# Reading an antibody interface on a PemK/MazF toxin

The target is a PemK/MazF family toxin from a type II toxin-antitoxin system of Actinomycetota.

Target sequence: MRGELQWAEFVHDDGTVKRRPVLELSALELTAPFVVPATTTVRGLPSEVSLAGYGVRGVLNTLAAGPIRRDSLVEVIGFVDQPLLDEVCAALAWTTGCR

Starting antibody Fv: VH: QVQLVQSGAEVKKPGSSVKVSCKASGGSYNLNVVGWVRQAPGQGLEWVGSVNTPLRSRNYARKFQGRVTITADKSSNIAYMELTSLRFEDTAVYYCARGYLFTILIAASSDDDDEEVWGQGTTVTVSS VL: QSALTQPPSASGSPGQSVTISCTGTYNFELDDDFLSWYQQHAGKVPKLMIFELNKRPSGVPDRFSGSKSGNTASLTVSGLQAEDEADYYCSSFDTRKLRVVFGGGTKLTVL

A model of the two together, with the target as the first chain:
Amino acid sequence: MRGELQWAEFVHDDGTVKRRPVLELSALELTAPFVVPATTTVRGLPSEVSLAGYGVRGVLNTLAAGPIRRDSLVEVIGFVDQPLLDEVCAALAWTTGCR
Amino acid sequence: QVQLVQSGAEVKKPGSSVKVSCKASGGSYNLNVVGWVRQAPGQGLEWVGSVNTPLRSRNYARKFQGRVTITADKSSNIAYMELTSLRFEDTAVYYCARGYLFTILIAASSDDDDEEVWGQGTTVTVSS
Amino acid sequence: QSALTQPPSASGSPGQSVTISCTGTYNFELDDDFLSWYQQHAGKVPKLMIFELNKRPSGVPDRFSGSKSGNTASLTVSGLQAEDEADYYCSSFDTRKLRVVFGGGTKLTVL
């Protein structure tokens, strides 16, 4: 669901599984929802949206935005508000060059 | 400098309830994310539950499901833990804490912004 | 019945190194990103010593180090000093159940 922050599983080449929070942006129910992953590597770029006000360390990184298989989404962490969604959309527009 | 100051010791009868408060002072007022940990006499640390108010997320240890409610009030900068249907085995020191352990996301800061702060503890004694 | 198992005690002489283990059980997989160690002196509040497997908060001496091999984490205290006598807890986070887990604790005695 749009605005859900969820744990997503990423499988590395060596078979290890890493979990990262992702924010779902898709307005429609999709088998491959469009998500923005969170990272603790902060660069201070306009492509990044801080999660500090949400009790989460790090940033949403729109440079890594894209579709993910829904079966990679493991557990709902919580729900963000509209102001954060608006910031993420603005950052994504910057990242993609859409004005 | 952030300090967490908890309410005073409580003596309760079995079957009653206790509500422990935790107030942040001396710096950041961000108790939007807070965890509660207890320690029975001579025992180890045991997580009770956590709340993340901005994400509307509350998580409790299975053994406390249905008996515990954790809340945080941003306007007063006070968090609360209420435990009902008290039993003798609920006798413990109850700590509130904020910081790394209770943050949902991975912290990979190159700076020292990962400060973890614990309250002084509140002794709850359940006796008849 | 914690998903994190620690030995109940460890000991060493001043100047020696001591290693305290923490093993995930009941299919609990340790995650570097959430692996932490706490020190607790008698009658005091717990203090974070190691986070994210091997990182030290400001003010924690570098003689405290963390590592992991397989599903077993280790806290190593080198150059053991009398003030290191305390209880030590490993902790982690279960991202599937959104739960914090503590090990049972290890009492470190300095002989």

The site spans strands bearing W7, K18–P21, A38, T39 and E75–F79, and loops bearing T40–V42 and G53–R57. Binder residues are marked VH or VL, and unmarked residues are the target's. Numbering is sequential along each chain. All structures and outcomes here are computed, not measured.

## 1. VH L105M, VL D33Y

Problem: VH L105 in CDR-H3 rests against P21 and R57, and VL D33 in CDR-L1 pairs with R20. Do VH L105M and VL D33Y make the association less stable?

Solution: No, predicted stability is about the same. The methionine finds no lasting partner, and the tyrosine trades the salt bridge for contact with T40. Neither original contact seems essential.

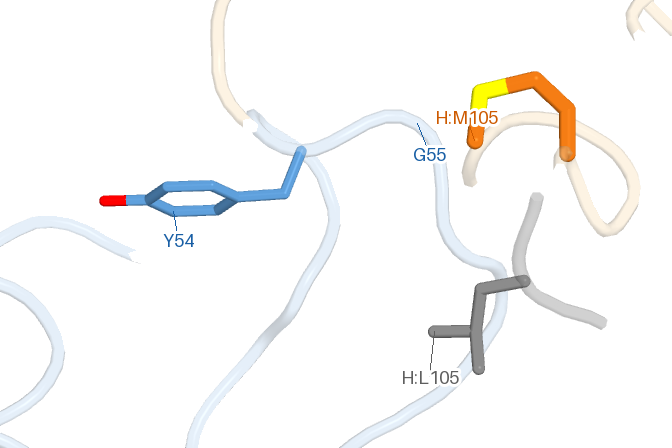
VH L105M near Y54 and G55, with the old binder overlaid on the new pose (old side chain gray, new orange, target blue). Here and below, any dashes link polar atoms that lie close in one sampled model; the discussion ignores those that don't recur across predictions.

## 2. VH L105P, I106L

Problem: VH L105 touches P21 and R57, and VH I106 touches T40. What do VH L105P and I106L do to the strength of the complex?

Solution: Nothing notable is predicted. The proline sits free, the leucine moves to V56 and R57, and VH A107 takes over T40, perhaps merely redistributing the packing.

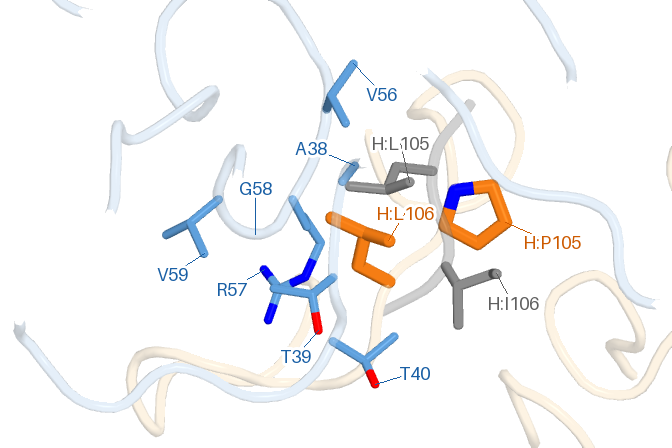
VH L105P and I106L beside A38–T40, V56 and R57.

## 3. VH L105P, I106L, S110D

Problem: VH L105 and I106 hold those same contacts, while VH S110 has none. True or false: VH L105P, I106L and S110D would cost some binding.

Solution: False; predicted binding is retained. The leucine nestles among P21, A38–T40 and R57, and VH T103 and VL E52 bond to R57. The proline makes only glancing contact and the aspartate none. The richer interface brings no clear gain.

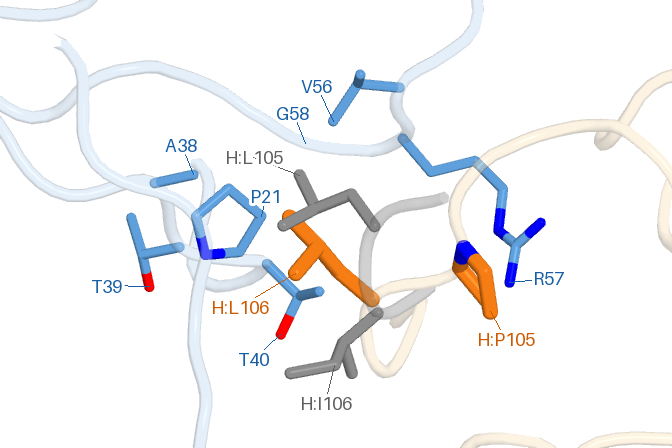
VH L105P and I106L among P21, A38–T40 and R57.

## 4. VH A108G, S110D

Problem: The VH A108 backbone hydrogen-bonds to T40, and VH S110 has no partner. Are VH A108G and S110D a help, a hindrance, or neither?

Solution: A help, by prediction, and both are carried forward. The glycine only grazes T40 and the aspartate has no stable contact, so contacts do not explain the gain. CDR-H3 may settle differently, but neither mutation can be credited alone.

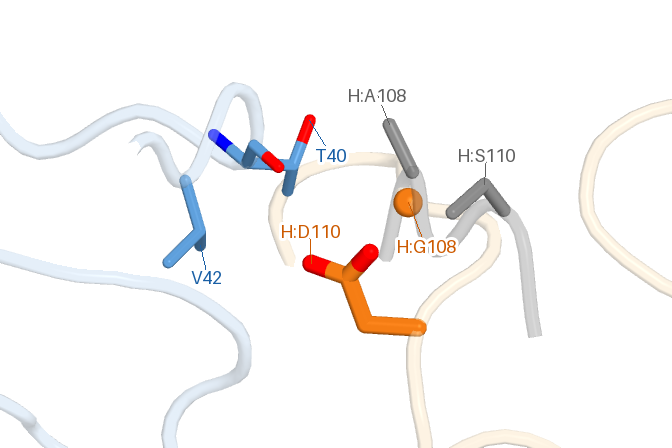
VH A108G and S110D near T40 and V42.

## 5. VH I106V, VL R96S

Problem: VH I106 now lies against P21 and A38–T40. VL R96 in CDR-L3 touches V74, close to the like-charged R19. Do VH I106V and VL R96S destabilize the association?

Solution: No, modelled stability hardly changes. The smaller valine keeps the same partners, the serine makes little contact, and VL D33 pairs with K18. Any relief from repulsion may be offset by lost packing.

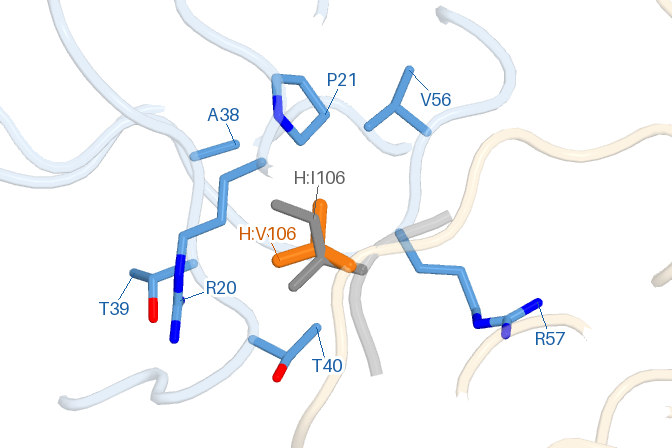
VH I106V against P21 and A38–T40.

## 6. VH D111Y

Problem: VH D111 has no consistent target contact. How does VH D111Y affect the strength of the complex?

Solution: Predicted strength stays similar. The ring lies against R57, as aromatics often do with arginine, and VL D31 pairs with R19, yet these additions apparently count for little.

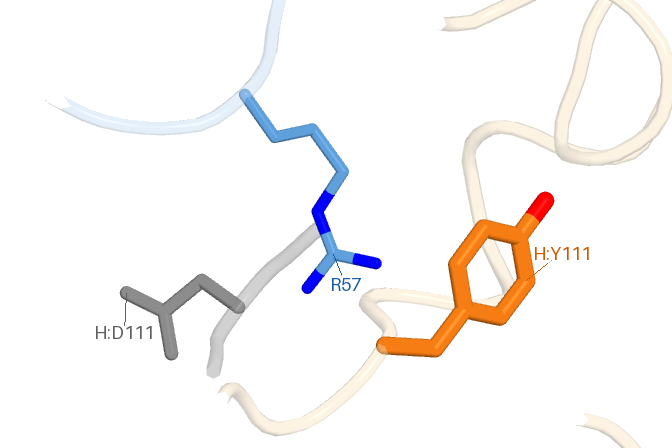
VH D111Y near R57, with the old binder overlaid on the new pose.

## 7. VL L98N

Problem: VL L98 in CDR-L3 leans on E75 and I77. True or false: VL L98N would cost some binding.

Solution: False; it gains predicted binding and joins the best design so far. The asparagine hydrogen-bonds to W7 and the V76 backbone. An amide probably suits these polar groups better than leucine, whose side chain cannot hydrogen-bond.

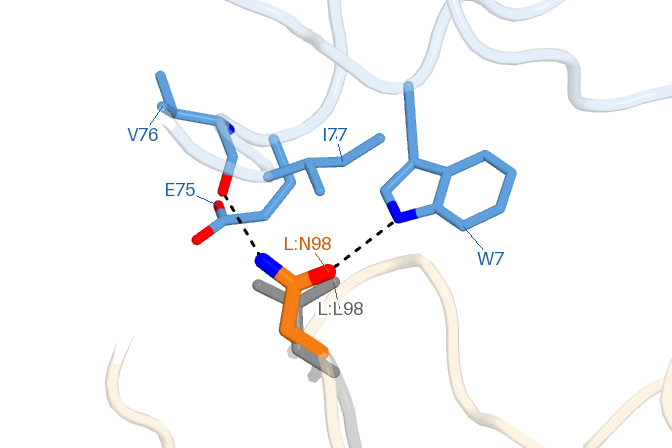
VL L98N beside W7 and E75–I77.

## 8. VH S57N, D111F, D114L

Problem: VH S57 in CDR-H2 hydrogen-bonds to the I77 backbone, while VH D111 and D114 lack steady partners. What is the verdict on VH S57N, D111F and D114L?

Solution: A predicted hindrance. The asparagine keeps the bond, the phenylalanine brushes R57, and the leucine presses against it. Removing two acids near this arginine may weaken electrostatic attraction, though no single mutation can be blamed.

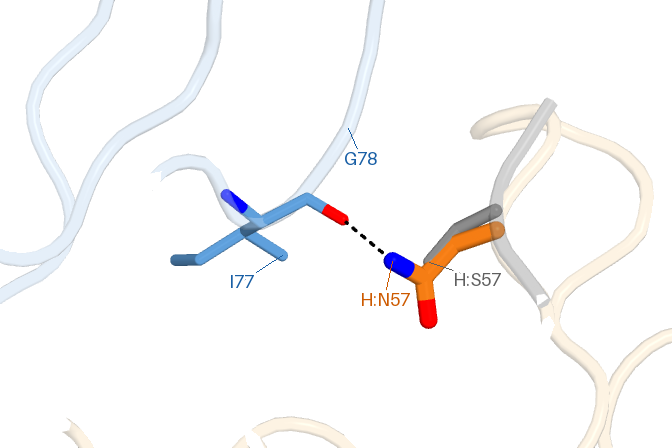
VH S57N beside I77 and G78.

## 9. VH G108L

Problem: VH G108 just grazes T40. Does VH G108L make the association less stable?

Solution: No, computed stability is much the same. The leucine only skims R57, which VH A107 now touches. This position seems to have room for bulk, so glycine's flexibility is probably not essential.

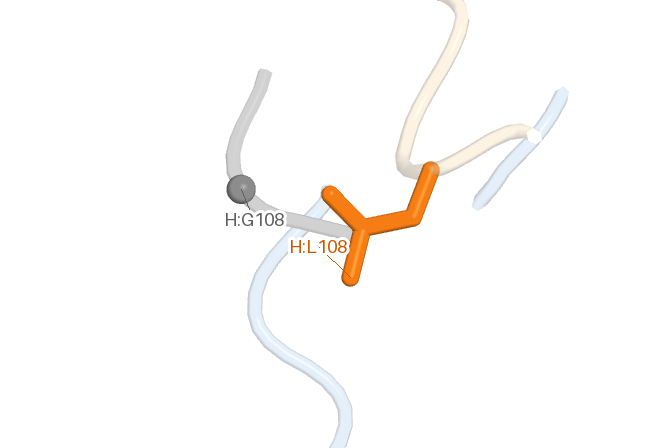
VH G108L, with the old binder overlaid on the new pose and no target residue close enough to draw.

## 10. VH L105P, I106V, A107P

Problem: VH L105 brushes R57, VH I106 contacts P21, A38–T40, V56 and R57, and the VH A107 backbone bonds to T40. What do VH L105P, I106V and A107P do to the complex?

Solution: They are predicted to strengthen it, and all are carried forward. VH P105 meets W7, and VH V106 keeps every partner but V56. VH P107 rests on R20 and makes backbone hydrogen bonds with R20 and T40. The prolines may stiffen the loop in a fitting shape. Only VH A107P is previously untried, but the gain could require the combination.

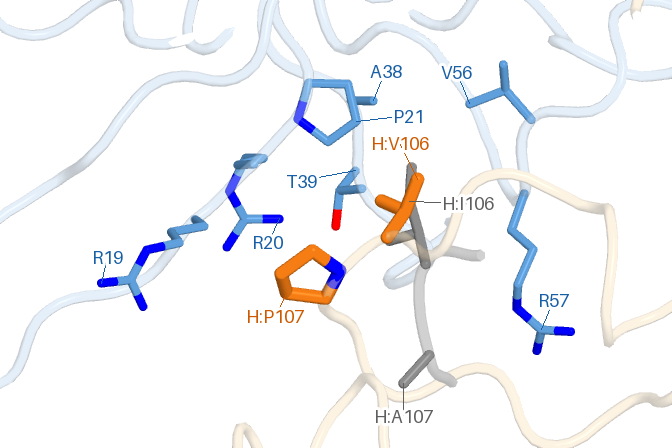
VH I106V and A107P among R20, P21, A38, T39 and R57.

## 11. VH Y100H

Problem: VH Y100 in CDR-H3 lies against R57. True or false: VH Y100H would cost some binding.

Solution: False; binding is expected to hold. The smaller ring loses that contact, but VH D114 forms a salt bridge with R57, which may compensate.

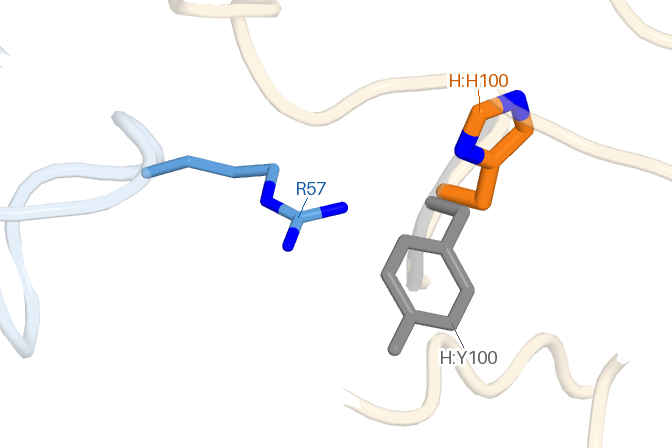
VH Y100H near R57.

## 12. VH S57G, S109Y, VL F93Y

Problem: VH S57 now grazes I77 and G78, VH S109 hydrogen-bonds to T41, and VL F93 touches W7. Do VH S57G, VH S109Y and VL F93Y help, hinder, or neither?

Solution: They hinder predicted binding. The glycine still brushes I77 and VL Y93 keeps W7, but VH Y109 loses the bonds to T41. Tyrosine may be too long to replace serine here, although the other mutations could contribute.

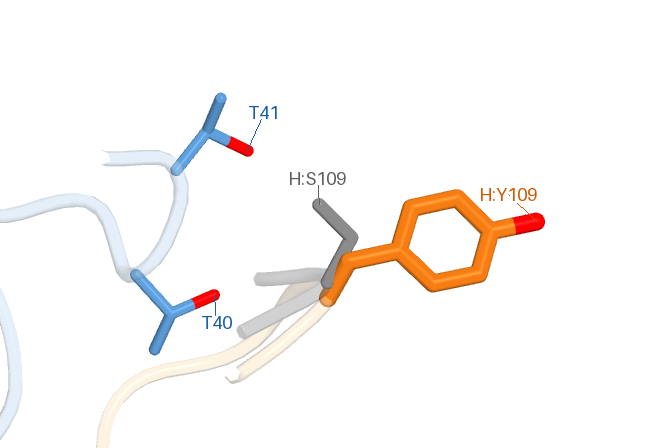
VH S109Y beside T40 and T41.

## 13. VH D111Y, VL D31N

Problem: VH D111 has no partner, and VL D31 lightly touches K18 and R19. Do VH D111Y and VL D31N make the association less stable?

Solution: No, predicted stability is comparable. Neither replacement holds a contact, suggesting that both acids are peripheral.

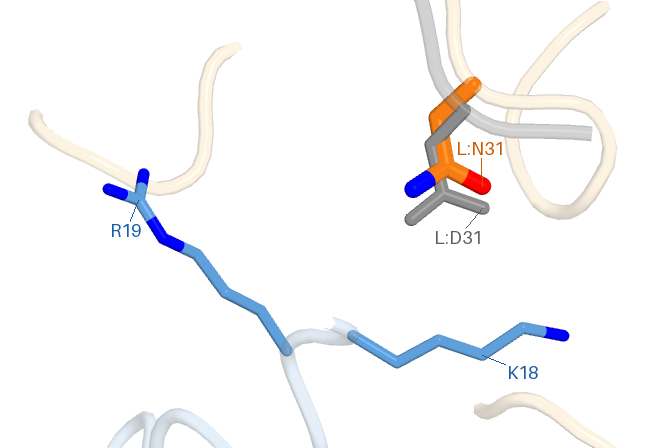
VL D31N near K18 and R19.

## 14. VH N52Q, P107Y, D110T

Problem: VH N52 in CDR-H2 bonds to the Y54 backbone, VH P107 to R20 and T40, and VH D110 now to T40. What do VH N52Q, P107Y and D110T do to the complex?

Solution: They weaken it in the prediction. All those hydrogen bonds vanish, as do the links from VH S109 to T41 and VL D33 to K18. The tyrosine's packing against K18 and R20 apparently cannot repay these losses, for which no one mutation can be singled out.

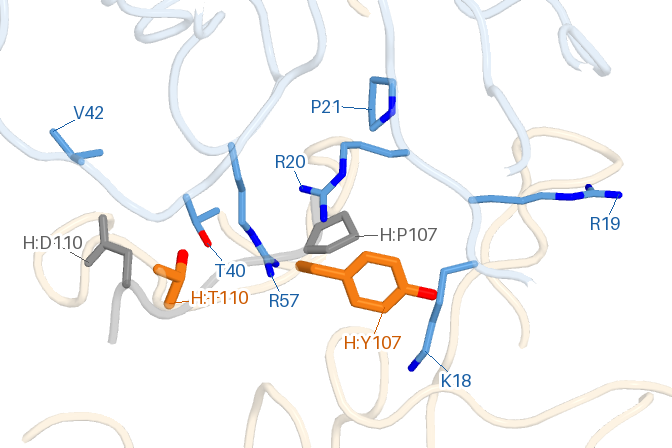
VH P107Y and D110T near K18, R20, T40 and R57.

## 15. VH T103F

Problem: VH T103 in CDR-H3 sits against G55, V56 and R57. True or false: VH T103F would cost some binding.

Solution: False; modelled binding is retained. The ring keeps G55 and R57 but not V56, so extra bulk seems tolerated without reward.

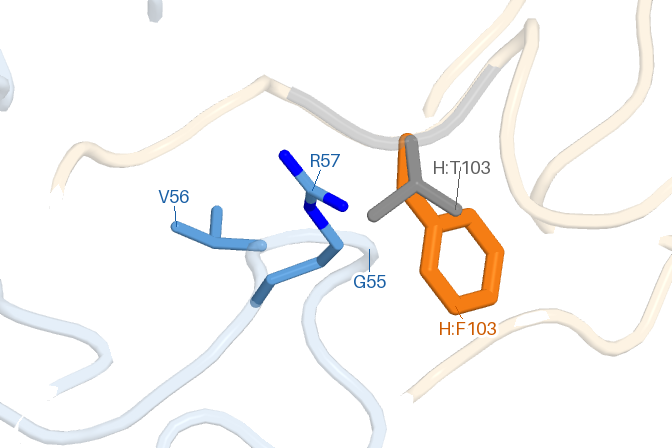
VH T103F beside G55–R57.

## 16. VH Y100H, T103K

Problem: VH Y100 touches R57, and VH T103 touches G55–R57. Are VH Y100H and T103K a help, a hindrance, or neither?

Solution: Neither, by prediction. The lysine puts positive charge near R57, but the histidine hydrogen-bonds to that arginine and VH D114 pairs with it, possibly cancelling the repulsion.

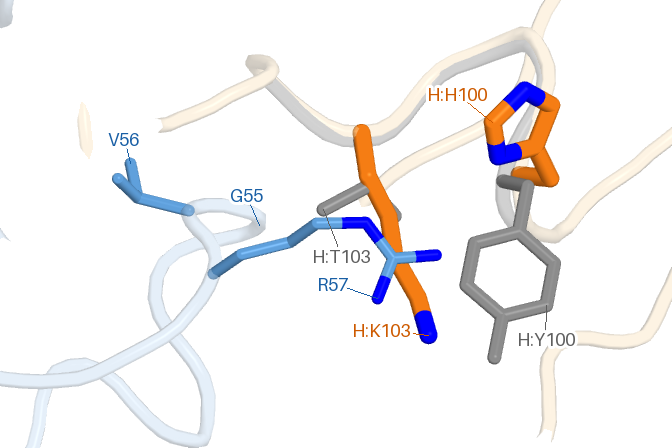
VH Y100H and T103K near G55–R57.

## What this target wants

The best design overall is mutant 10, carrying VH L105P, I106V, A107P, A108G and S110D with VL L98N. It is predicted to bind far better than the start, with a confidently modelled interface.

Final sequence: VH: QVQLVQSGAEVKKPGSSVKVSCKASGGSYNLNVVGWVRQAPGQGLEWVGSVNTPLRSRNYARKFQGRVTITADKSSNIAYMELTSLRFEDTAVYYCARGYLFTIPVPGSDDDDDEEVWGQGTTVTVSS VL: QSALTQPPSASGSPGQSVTISCTGTYNFELDDDFLSWYQQHAGKVPKLMIFELNKRPSGVPDRFSGSKSGNTASLTVSGLQAEDEADYYCSSFDTRKNRVVFGGGTKLTVL

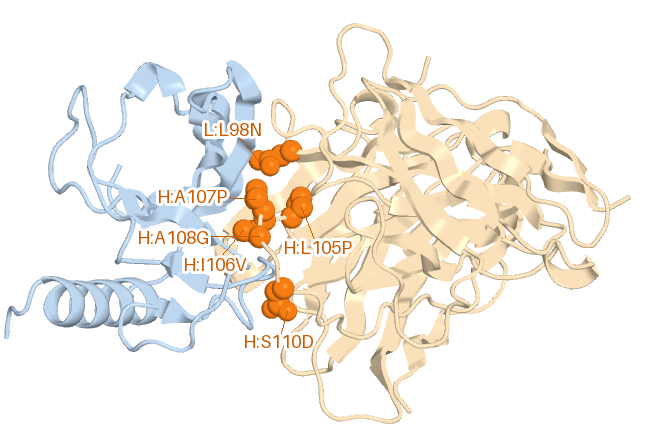
The final complex, target pale blue and binder pale orange, with changed side chains as orange spheres.

The predictions favor a CDR-H3 with an aliphatic residue at VH 106 against P21 and A38–T40, flanked by prolines. VH 107–110 then hydrogen-bond along R20, T40 and T41, largely through the backbone, with a small serine at VH 109.

At W7, they favor an amide at VL 98 that also reaches the V76 backbone, alongside nonpolar packing from VH I104, VH P105, VL F34 and VL F93. In CDR-H2, VH N52 bonds to the Y54 backbone and VH L55 covers L5, Y54 and V80. The acids VL D33, E29 and E52 meet K18, R19 and R57, respectively.

Extra bulk at VH 103, 108 or 111 brings no predicted gain. The predictions discourage combinations that break the hydrogen bonds to T40, T41 and Y54, or that swap both VH D111 and D114 for hydrophobic residues, though each warning rests on mutants with several changes.